# Mutating an antibody Fv against a phBC6A51-type homeodomain

The antibody covered a helical surface on a homeodomain phBC6A51-type domain-containing protein from the Microgenomates group, where charged side chains surround a few nonpolar ones. Every structure and outcome here was computed, and no binding was measured.

Target: MDTDSKREETKIKICDFLKQGMFKKDASKMSGISEDTYLRWYKEDTDFADRVEASILEYKQSLIINLTQASITNPRIALEILRTRWAKEWEPSNLREAERAERLLTWV

Starting Fv: VH: EVKLVESGGGLVKPGGSLKLSCAASGFTVSSFAMSWVRQTPEKRLEWVVSIYTEGIANYLDSVKGRFTVSRDNARNILYLQMTSLRSEDTAMYFCARQNLLLSSYVNVMDVWGAGTSVTVSS VL: DVLMTQTPLSLPVSLGDQASISCRSSQTLLNSTGKNRLDWFLQKPGQSPKLLIYKGSTRFSGVPDRFSGSGSGTDFTLKISRVEAEDLGVYYCFQNYQPPLTFGGGTKLEIK

Structure prediction before any mutation:
Amino acid sequence: MDTDSKREETKIKICDFLKQGMFKKDASKMSGISEDTYLRWYKEDTDFADRVEASILEYKQSLIINLTQASITNPRIALEILRTRWAKEWEPSNLREAERAERLLTWV
Amino acid sequence: EVKLVESGGGLVKPGGSLKLSCAASGFTVSSFAMSWVRQTPEKRLEWVVSIYTEGIANYLDSVKGRFTVSRDNARNILYLQMTSLRSEDTAMYFCARQNLLLSSYVNVMDVWGAGTSVTVSS
Amino acid sequence: DVLMTQTPLSLPVSLGDQASISCRSSQTLLNSTGKNRLDWFLQKPGQSPKLLIYKGSTRFSGVPDRFSGSGSGTDFTLKISRVEAEDLGVYYCFQNYQPPLTFGGGTKLEIK
Repeated sequence: MDTDSKREETKIKICDFLKQGMFKKDASKMSGISEDTYLRWYKEDTDFADRVEASILEYKQSLIINLTQASITNPRIALEILRTRWAKEWEPSNLREAERAERLLTWV
Repeated sequence: EVKLVESGGGLVKPGGSLKLSCAASGFTVSSFAMSWVRQTPEKRLEWVVSIYTEGIANYLDSVKGRFTVSRDNARNILYLQMTSLRSEDTAMYFCARQNLLLSSYVNVMDVWGAGTSVTVSS
Repeated sequence: DVLMTQTPLSLPVSLGDQASISCRSSQTLLNSTGKNRLDWFLQKPGQSPKLLIYKGSTRFSGVPDRFSGSGSGTDFTLKISRVEAEDLGVYYCFQNYQPPLTFGGGTKLEIK
């Protein structure tokens, strides 16, 4: 296997680990390269840099999908999403209105 | 709506400094890779720097050590700090958002600002 | 560095004509997964560049189907099947594979 093919195989492994949520340092270690080599490849190869970014974003999207699904049956998760995205509207002083609404939903 | 507005350009003598600003609206600047691209008076386009969401930046060799890209996440602004300016740095400077297309695993410069003019003359 | 050579430098046309613009790179832009790291931009007078085509042949969202990109590796072509007034301006090819990222010299599409 020539150097270019081995390097590409390693880049594929790194991206696969990143898609699973592994941190970059650990993904590099598990793929058999140093952090310095990872950073060098990231800077030299814009295609690799884009693939890394896409792999991490794909993992984040899978988490958002899972959280959204879980929020359907768990009002506490829905409230945490609201507080994260619209923190000002859902300050603790405003939570009493949300808790009152939640109790009404559980009675119906 | 996604919008980019550059500012901070001007006339400066060789060796001088300028700090360009790129104000973003309609998206969070830290969530996207961003680039500075300049257009010379001869209308040649030249990539200057890209900064990825992780904060890693990659510079054109001729500006490395003289230019620094950074973000102010609180104000949603991308900066280009330029020092030791040379006549060859004279250009219209654009900032551009790189939108990562997950179906293709590529970043594309899908939104550009109108540019800010930098003139370096003795 | 990857050199990007566009031809012609100027392309005078009549409205309704077909236009063809060539871009050649000094190194292959085809990556290991079969994607061409080549984009096309249009800069209309007084405006910033706008993305037309990415990956050599894929139209960006909102771009009319009279624009088509073809080619692979080192030779790329942008075609406009029926030139309209809003298509006038300077076209640039761009490689986003190897730093420094580089643009072609531009092709000015103008009325005869």

HC and LC mark the antibody's heavy and light chains, numbered sequentially rather than by an antibody scheme. Residues without a prefix belong to the target. Each design was built on and compared with the best so far, called the working design.

## 1. HC T53I + N58F + L102W

HC Thr53 had hydrogen-bonded to Glu53, HC Asn58 had bonded to the Lys43 backbone, and HC Leu102 had rested on Ala54 and Leu57. Swapping in all three mutations left a far weaker predicted binder.

No reliable pose emerged. Lost polar groups or added bulk could have been responsible, but no single mutation could be blamed.

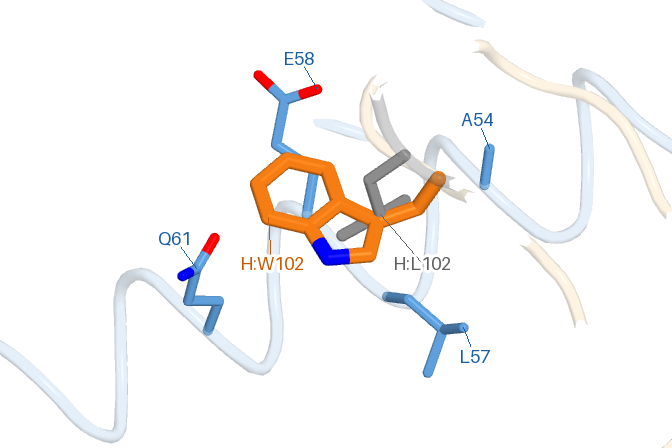
HC L102W near target Ala54, Leu57, Glu58 and Gln61, with the old side chain gray, the new one orange and target residues blue. Each close-up shows one of several predicted models, with close polar atoms joined by dashes; the text goes by what most predictions agree on, which may be fewer bonds.

## 2. HC L102I

This mutation moved the branch point of HC Leu102, which lay against Ala54 and Leu57. Predicted affinity turned out essentially unchanged.

Isoleucine touched Leu57 and Glu58 instead, while HC Thr53 lost part of its contact with Glu53. The patch apparently accepted either aliphatic shape. The starting Fv remained the working design.

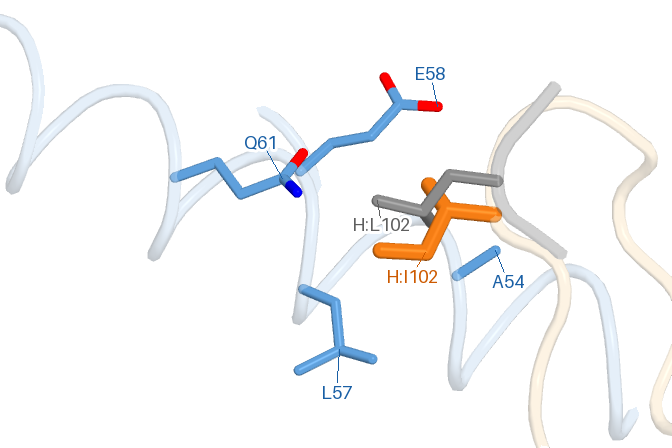
HC L102I beside target Ala54, Leu57, Glu58 and Gln61.

## 3. HC N107R + LC N31T + P99Y

HC Asn107 had hydrogen-bonded to Asp50 and LC Asn31 to Asp47, while LC Pro99 had touched Glu44. Judged against the working design, the modelled hold was neither firmer nor looser.

HC Arg107 formed a salt bridge with Asp50, LC Tyr99 met Thr46, and LC Thr33 took over hydrogen bonding to Asp47 from LC position 31. However, HC Thr53 let go of Glu53, and HC Glu54 sat near that like charge. Gains and losses may have cancelled, and nothing was kept.

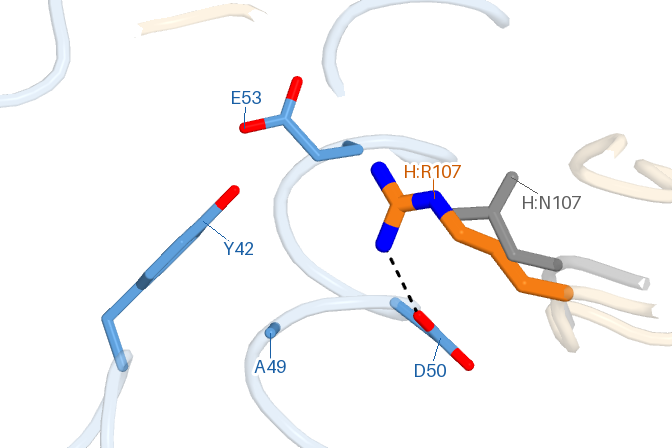
HC N107R with target Tyr42, Ala49, Asp50 and Glu53.

## 4. HC N58K

Lysine replaced the short amide that bonded to the Lys43 backbone. This design was expected to bind less tightly than the working design.

HC Lys58 lay against Lys43 and hydrogen-bonded to Thr46 and the Tyr42 backbone, but LC Tyr97 lost its backbone bond to Thr46. The longer side chain probably disturbed the fit where both antibody chains met the target, so asparagine stayed.

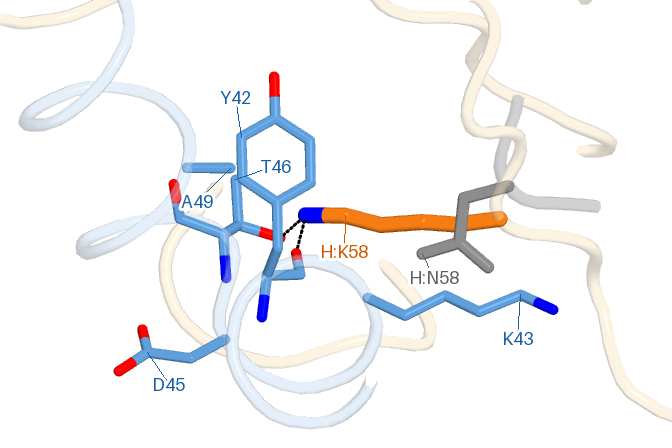
HC N58K among target Tyr42, Lys43, Asp45, Thr46 and Ala49.

## 5. HC L100A

HC Leu100, in CDR-H3, had packed against Glu53 and Ala54. When it was trimmed to alanine, computed affinity went down sharply.

The complex had no dependable pose. A methyl group presumably could not fill the space against the helix or support the loop as leucine had. The mutation was dropped.

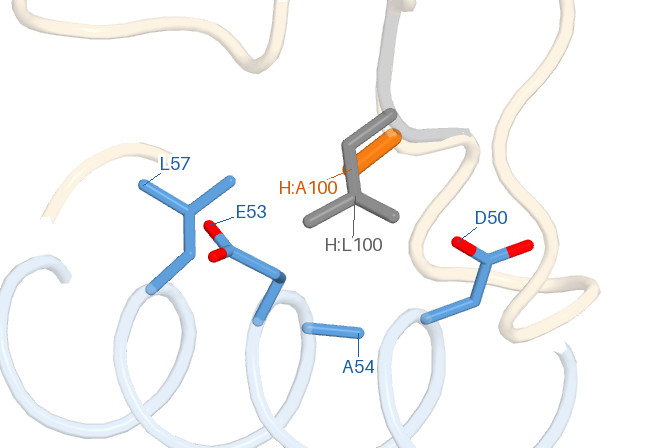
HC L100A facing target Asp50, Glu53, Ala54 and Leu57.

## 6. HC Y52R

HC Tyr52, in CDR-H2, had leaned on Tyr42 and Ala49. With arginine swapped in, the Fv ended up a stronger predicted binder.

HC Arg52 preserved that packing and added salt bridges to Asp50 and Glu53. Its long stem could stand in for the ring while its charged tip reached the carboxylates, which apparently outweighed the loss of HC Thr53's contacts with Glu53. This became the working design.

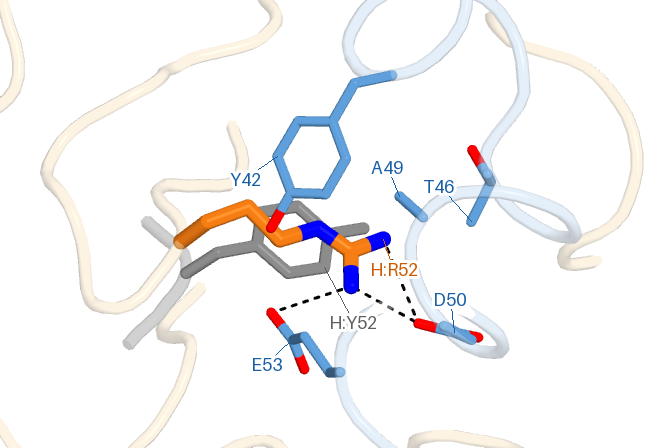
HC Y52R with target Tyr42, Thr46, Ala49, Asp50 and Glu53.

## 7. HC Y105K + LC P99Y

HC Tyr105 had touched Lys19, Arg51 and Ala54 and hydrogen-bonded to Glu58. LC Pro99 had only grazed Glu44 and Thr46. The two mutations together made a stronger binder in the model.

HC Lys105 kept the Ala54 contact and paired with Glu58, though close to the like charge of Lys19. LC Tyr99 packed on Glu44 and Thr46. Hydrogen bonds also appeared from HC Arg52 to Thr46 and from the HC Ala57 backbone to Lys43. Charge pairing and fuller packing may both have helped, and the pair was carried forward.

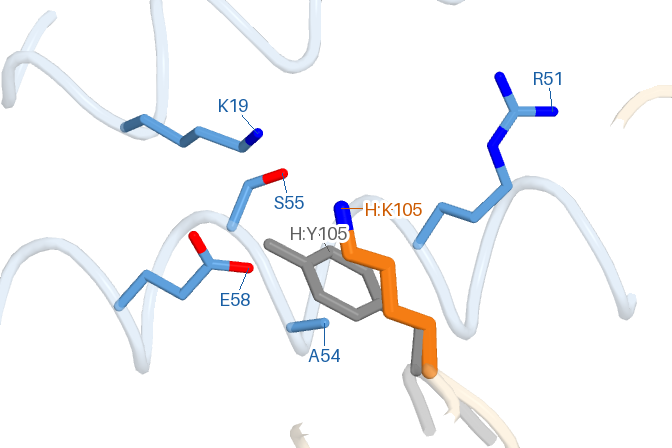
HC Y105K near target Lys19, Arg51, Ala54 and Glu58.

## 8. HC N107Y + LC N31T

By now HC Asn107 hydrogen-bonded to both Asp50 and Glu53, and LC Asn31 still bonded to Asp47. Predicted affinity after these mutations came out about the same.

HC Tyr107 retained a backbone bond to Asp50 and bonded to Glu53. LC Thr31 merely packed on Asp47, while LC Thr33 bonded to it and touched Arg51. HC Arg52 lost its bonds to Thr46. This looked like an even trade, and the working design stood.

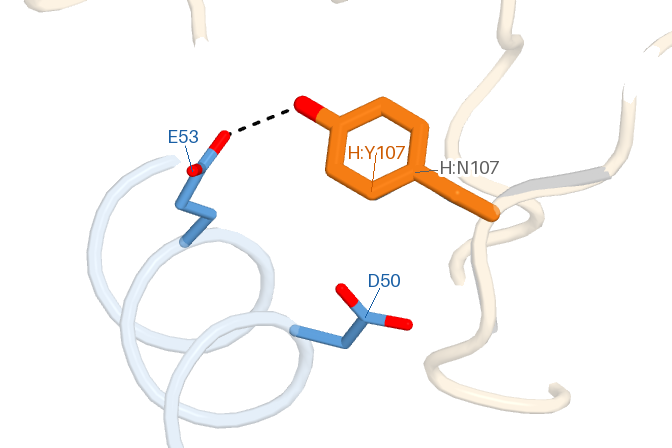
HC N107Y, from the double mutant, beside target Asp50 and Glu53.

## 9. HC N107Y

Here the amide bonding to Asp50 and Glu53 was replaced with the light chain left alone. The computed grip was looser than the working design's.

The ring touched both acids without bonding to either, and HC Arg52 lost its Glu53 salt bridge and Thr46 bonds. Tyrosine seemed to disrupt this polar cluster and was not kept. The comparison with design 8 suggested that LC N31T had offset the cost.

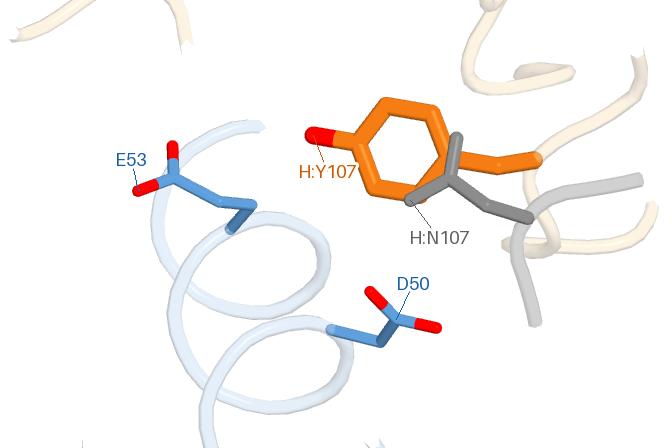
HC N107Y, as a single mutation, beside target Asp50 and Glu53.

## 10. HC Q98R

HC Gln98, at the base of CDR-H3, had no lasting contact with the target. The arginine design was predicted to bind about as well as the working design.

Arginine made no steady contact either, so its charge apparently found no partner. Glutamine was retained.

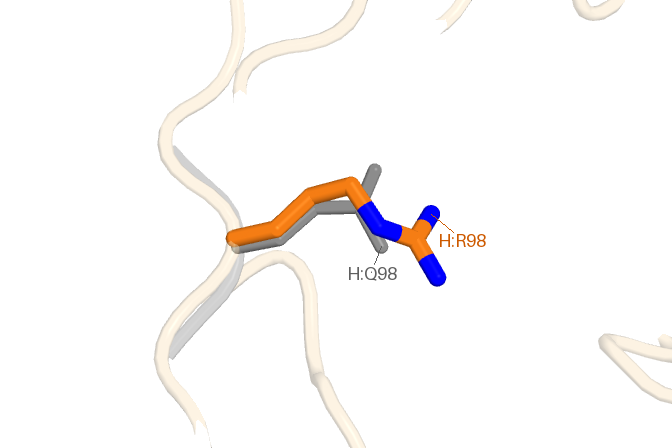
HC Q98R, with no target residue near enough to draw.

## 11. HC K105L

HC Lys105 had touched Ala54 and paired with Glu58, close to Lys19. Under this mutation, modelled affinity fell.

Leucine kept only the Ala54 contact, and LC Tyr99 gained a hydrogen bond to Thr46. Both tyrosine and lysine had offered Glu58 a polar partner, and losing that probably cost more than relieving the repulsion from Lys19 returned. Lysine stayed.

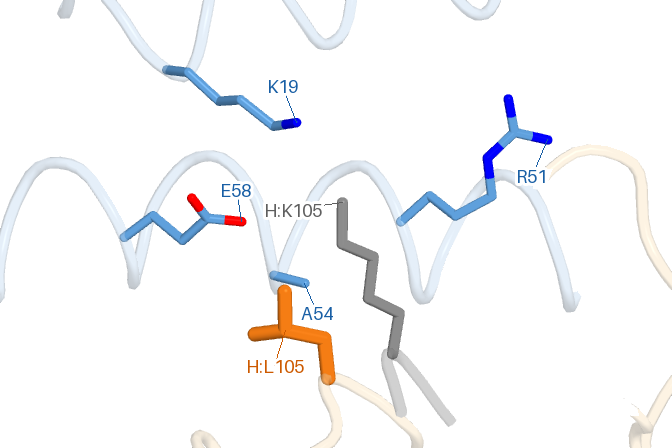
HC K105L among target Lys19, Arg51, Ala54 and Glu58.

## 12. HC S31N

HC Ser31, in CDR-H1, had not engaged the target consistently. With asparagine there, the Fv ended up binding much like the working design in the prediction.

The slightly longer side chain also seemed out of reach, and it was not adopted.

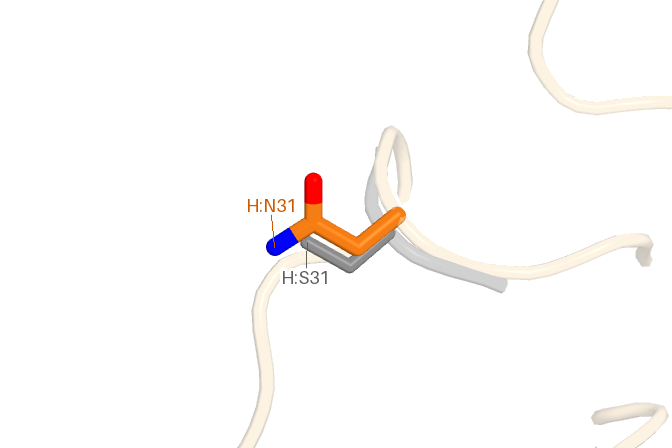
HC S31N, with no target residue within drawing range.

## 13. HC I56V + LC T33S

HC Ile56 had packed on Tyr42 and Lys43, and LC Thr33 had just brushed Arg51. Removing a methyl group from each left an equally good predicted binder.

HC Val56 held the same partners, and LC Ser33 had no steady contact. Neither methyl seemed important here, and the working design was unchanged.

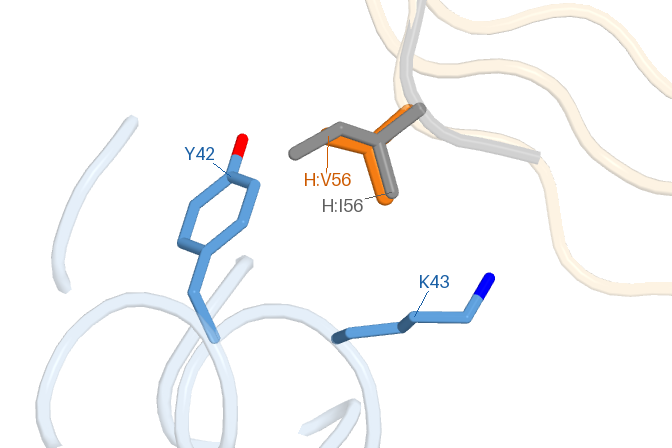
HC I56V against target Tyr42 and Lys43.

## 14. HC A57Y + LC R37N + N96L

HC Ala57 had bonded to Lys43 through its backbone, LC Arg37 had formed salt bridges with Asp47 and Asp50, and LC Asn96 had skimmed Thr46. Computed affinity for this combination turned out lower.

HC Tyr57 kept the backbone bond and LC Leu96 made one to Thr46, but LC Asn37 lost touch with the target, and HC Arg52 lost its Thr46 bonds. LC Lys35 and LC Thr33 picked up Asp47, evidently without making up the difference. Removing the arginine was the likeliest cause, though it was not tested alone. All three were discarded.

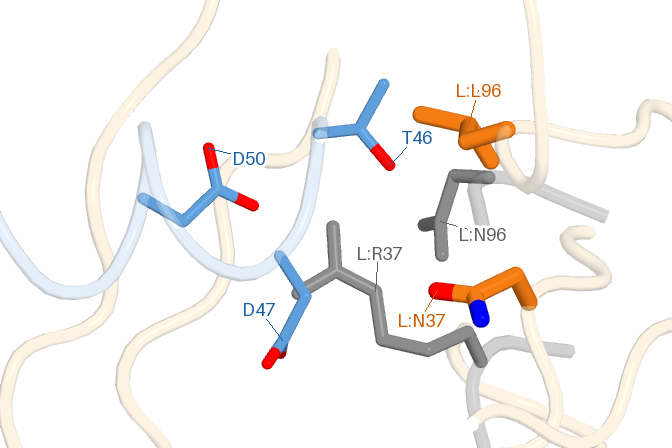
LC R37N + N96L near target Thr46, Asp47 and Asp50.

## 15. LC S32R + Y97E + Y99D

LC Ser32 had hydrogen-bonded to Glu8, LC Tyr97 had packed on Asp47, and LC Tyr99 had covered Glu44 and Thr46. Against the working design, the predicted hold was far looser.

No trustworthy pose was found. Putting carboxylates opposite Asp47 and Glu44 plausibly caused repulsion, and arginine may have been too large for the serine's place. Their effects could not be separated, and none was kept.

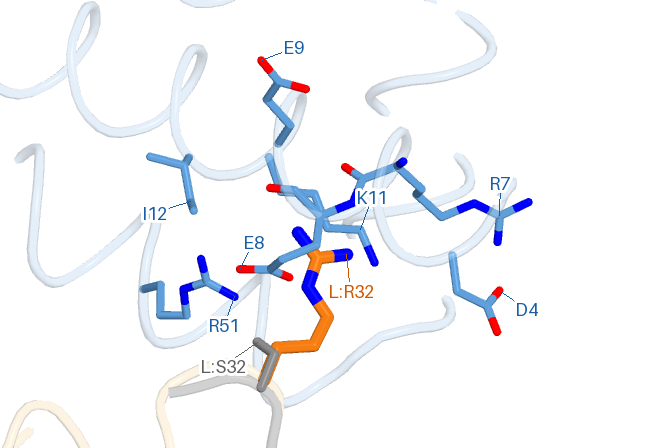
LC S32R laid onto the earlier design's pose, near target Arg7, Glu8, Lys11, Ile12 and Arg51.

## 16. HC I56V + LC N31T + T33S

This design combined the trims at HC Ile56 (on Tyr42 and Lys43) and LC Thr33 (near Arg51) with replacement of LC Asn31, which bonded to Asp47. It was expected to bind more tightly than the working design.

HC Val56 kept its packing. LC Thr31 rested on Asp47, LC Ser33 bonded to Asp47 and touched Arg51, and LC Lys35 paired with Asp47 despite nearing Arg51. HC Glu54 traded a Tyr42 hydrogen bond for a Lys24 salt bridge, and HC Arg52 released Thr46.

Only LC N31T distinguished this from design 13, so it made the difference in this background, perhaps by letting CDR-L1 settle around Asp47. All three mutations were kept.

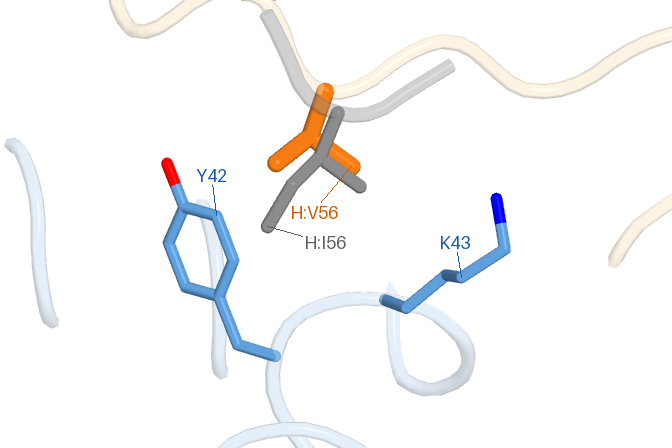
HC I56V, from the triple mutant, against target Tyr42 and Lys43.

## The final design and what the target wants

Design 16 was the best overall, with a confidently modelled interface and far better predicted binding than the start. It carried HC Y52R + I56V + Y105K and LC N31T + T33S + P99Y.

Final Fv: VH: EVKLVESGGGLVKPGGSLKLSCAASGFTVSSFAMSWVRQTPEKRLEWVVSIRTEGVANYLDSVKGRFTVSRDNARNILYLQMTSLRSEDTAMYFCARQNLLLSSKVNVMDVWGAGTSVTVSS VL: DVLMTQTPLSLPVSLGDQASISCRSSQTLLTSSGKNRLDWFLQKPGQSPKLLIYKGSTRFSGVPDRFSGSGSGTDFTLKISRVEAEDLGVYYCFQNYQYPLTFGGGTKLEIK

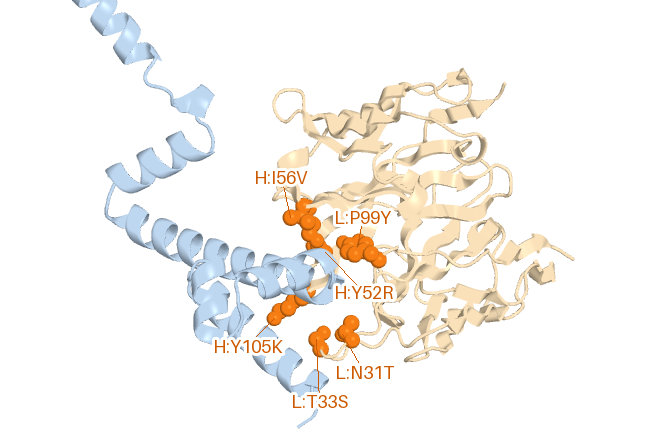
The final complex, with the target pale blue, the Fv pale orange and side chains differing from the start as orange spheres.

The predictions favored positive charges placed within reach of the target's acids: HC Arg52 for Asp50 and Glu53, LC Arg37 for Asp47 and Asp50, and HC Lys105 for Glu58. Compact polar residues suited the spaces nearby, with HC Asn107 at Asp50 and Glu53, HC Asn58 at the Lys43 backbone, and LC Thr31 and LC Ser33 around Asp47.

Packing called for leucine at HC 100 over Glu53 and Ala54, leucine or isoleucine at HC 102 by Leu57, and valine or isoleucine at HC 56 on Tyr42 and Lys43. Tyrosine fitted at LC 99, over Glu44 and Thr46.

The models argued against shrinking HC Leu100, putting lysine at HC 58, introducing HC Tyr107 alone, or leaving Glu58 without a polar partner. Less certainly, since these came in combinations, they disfavored removing LC Arg37 or adding acids opposite Glu44 and Asp47.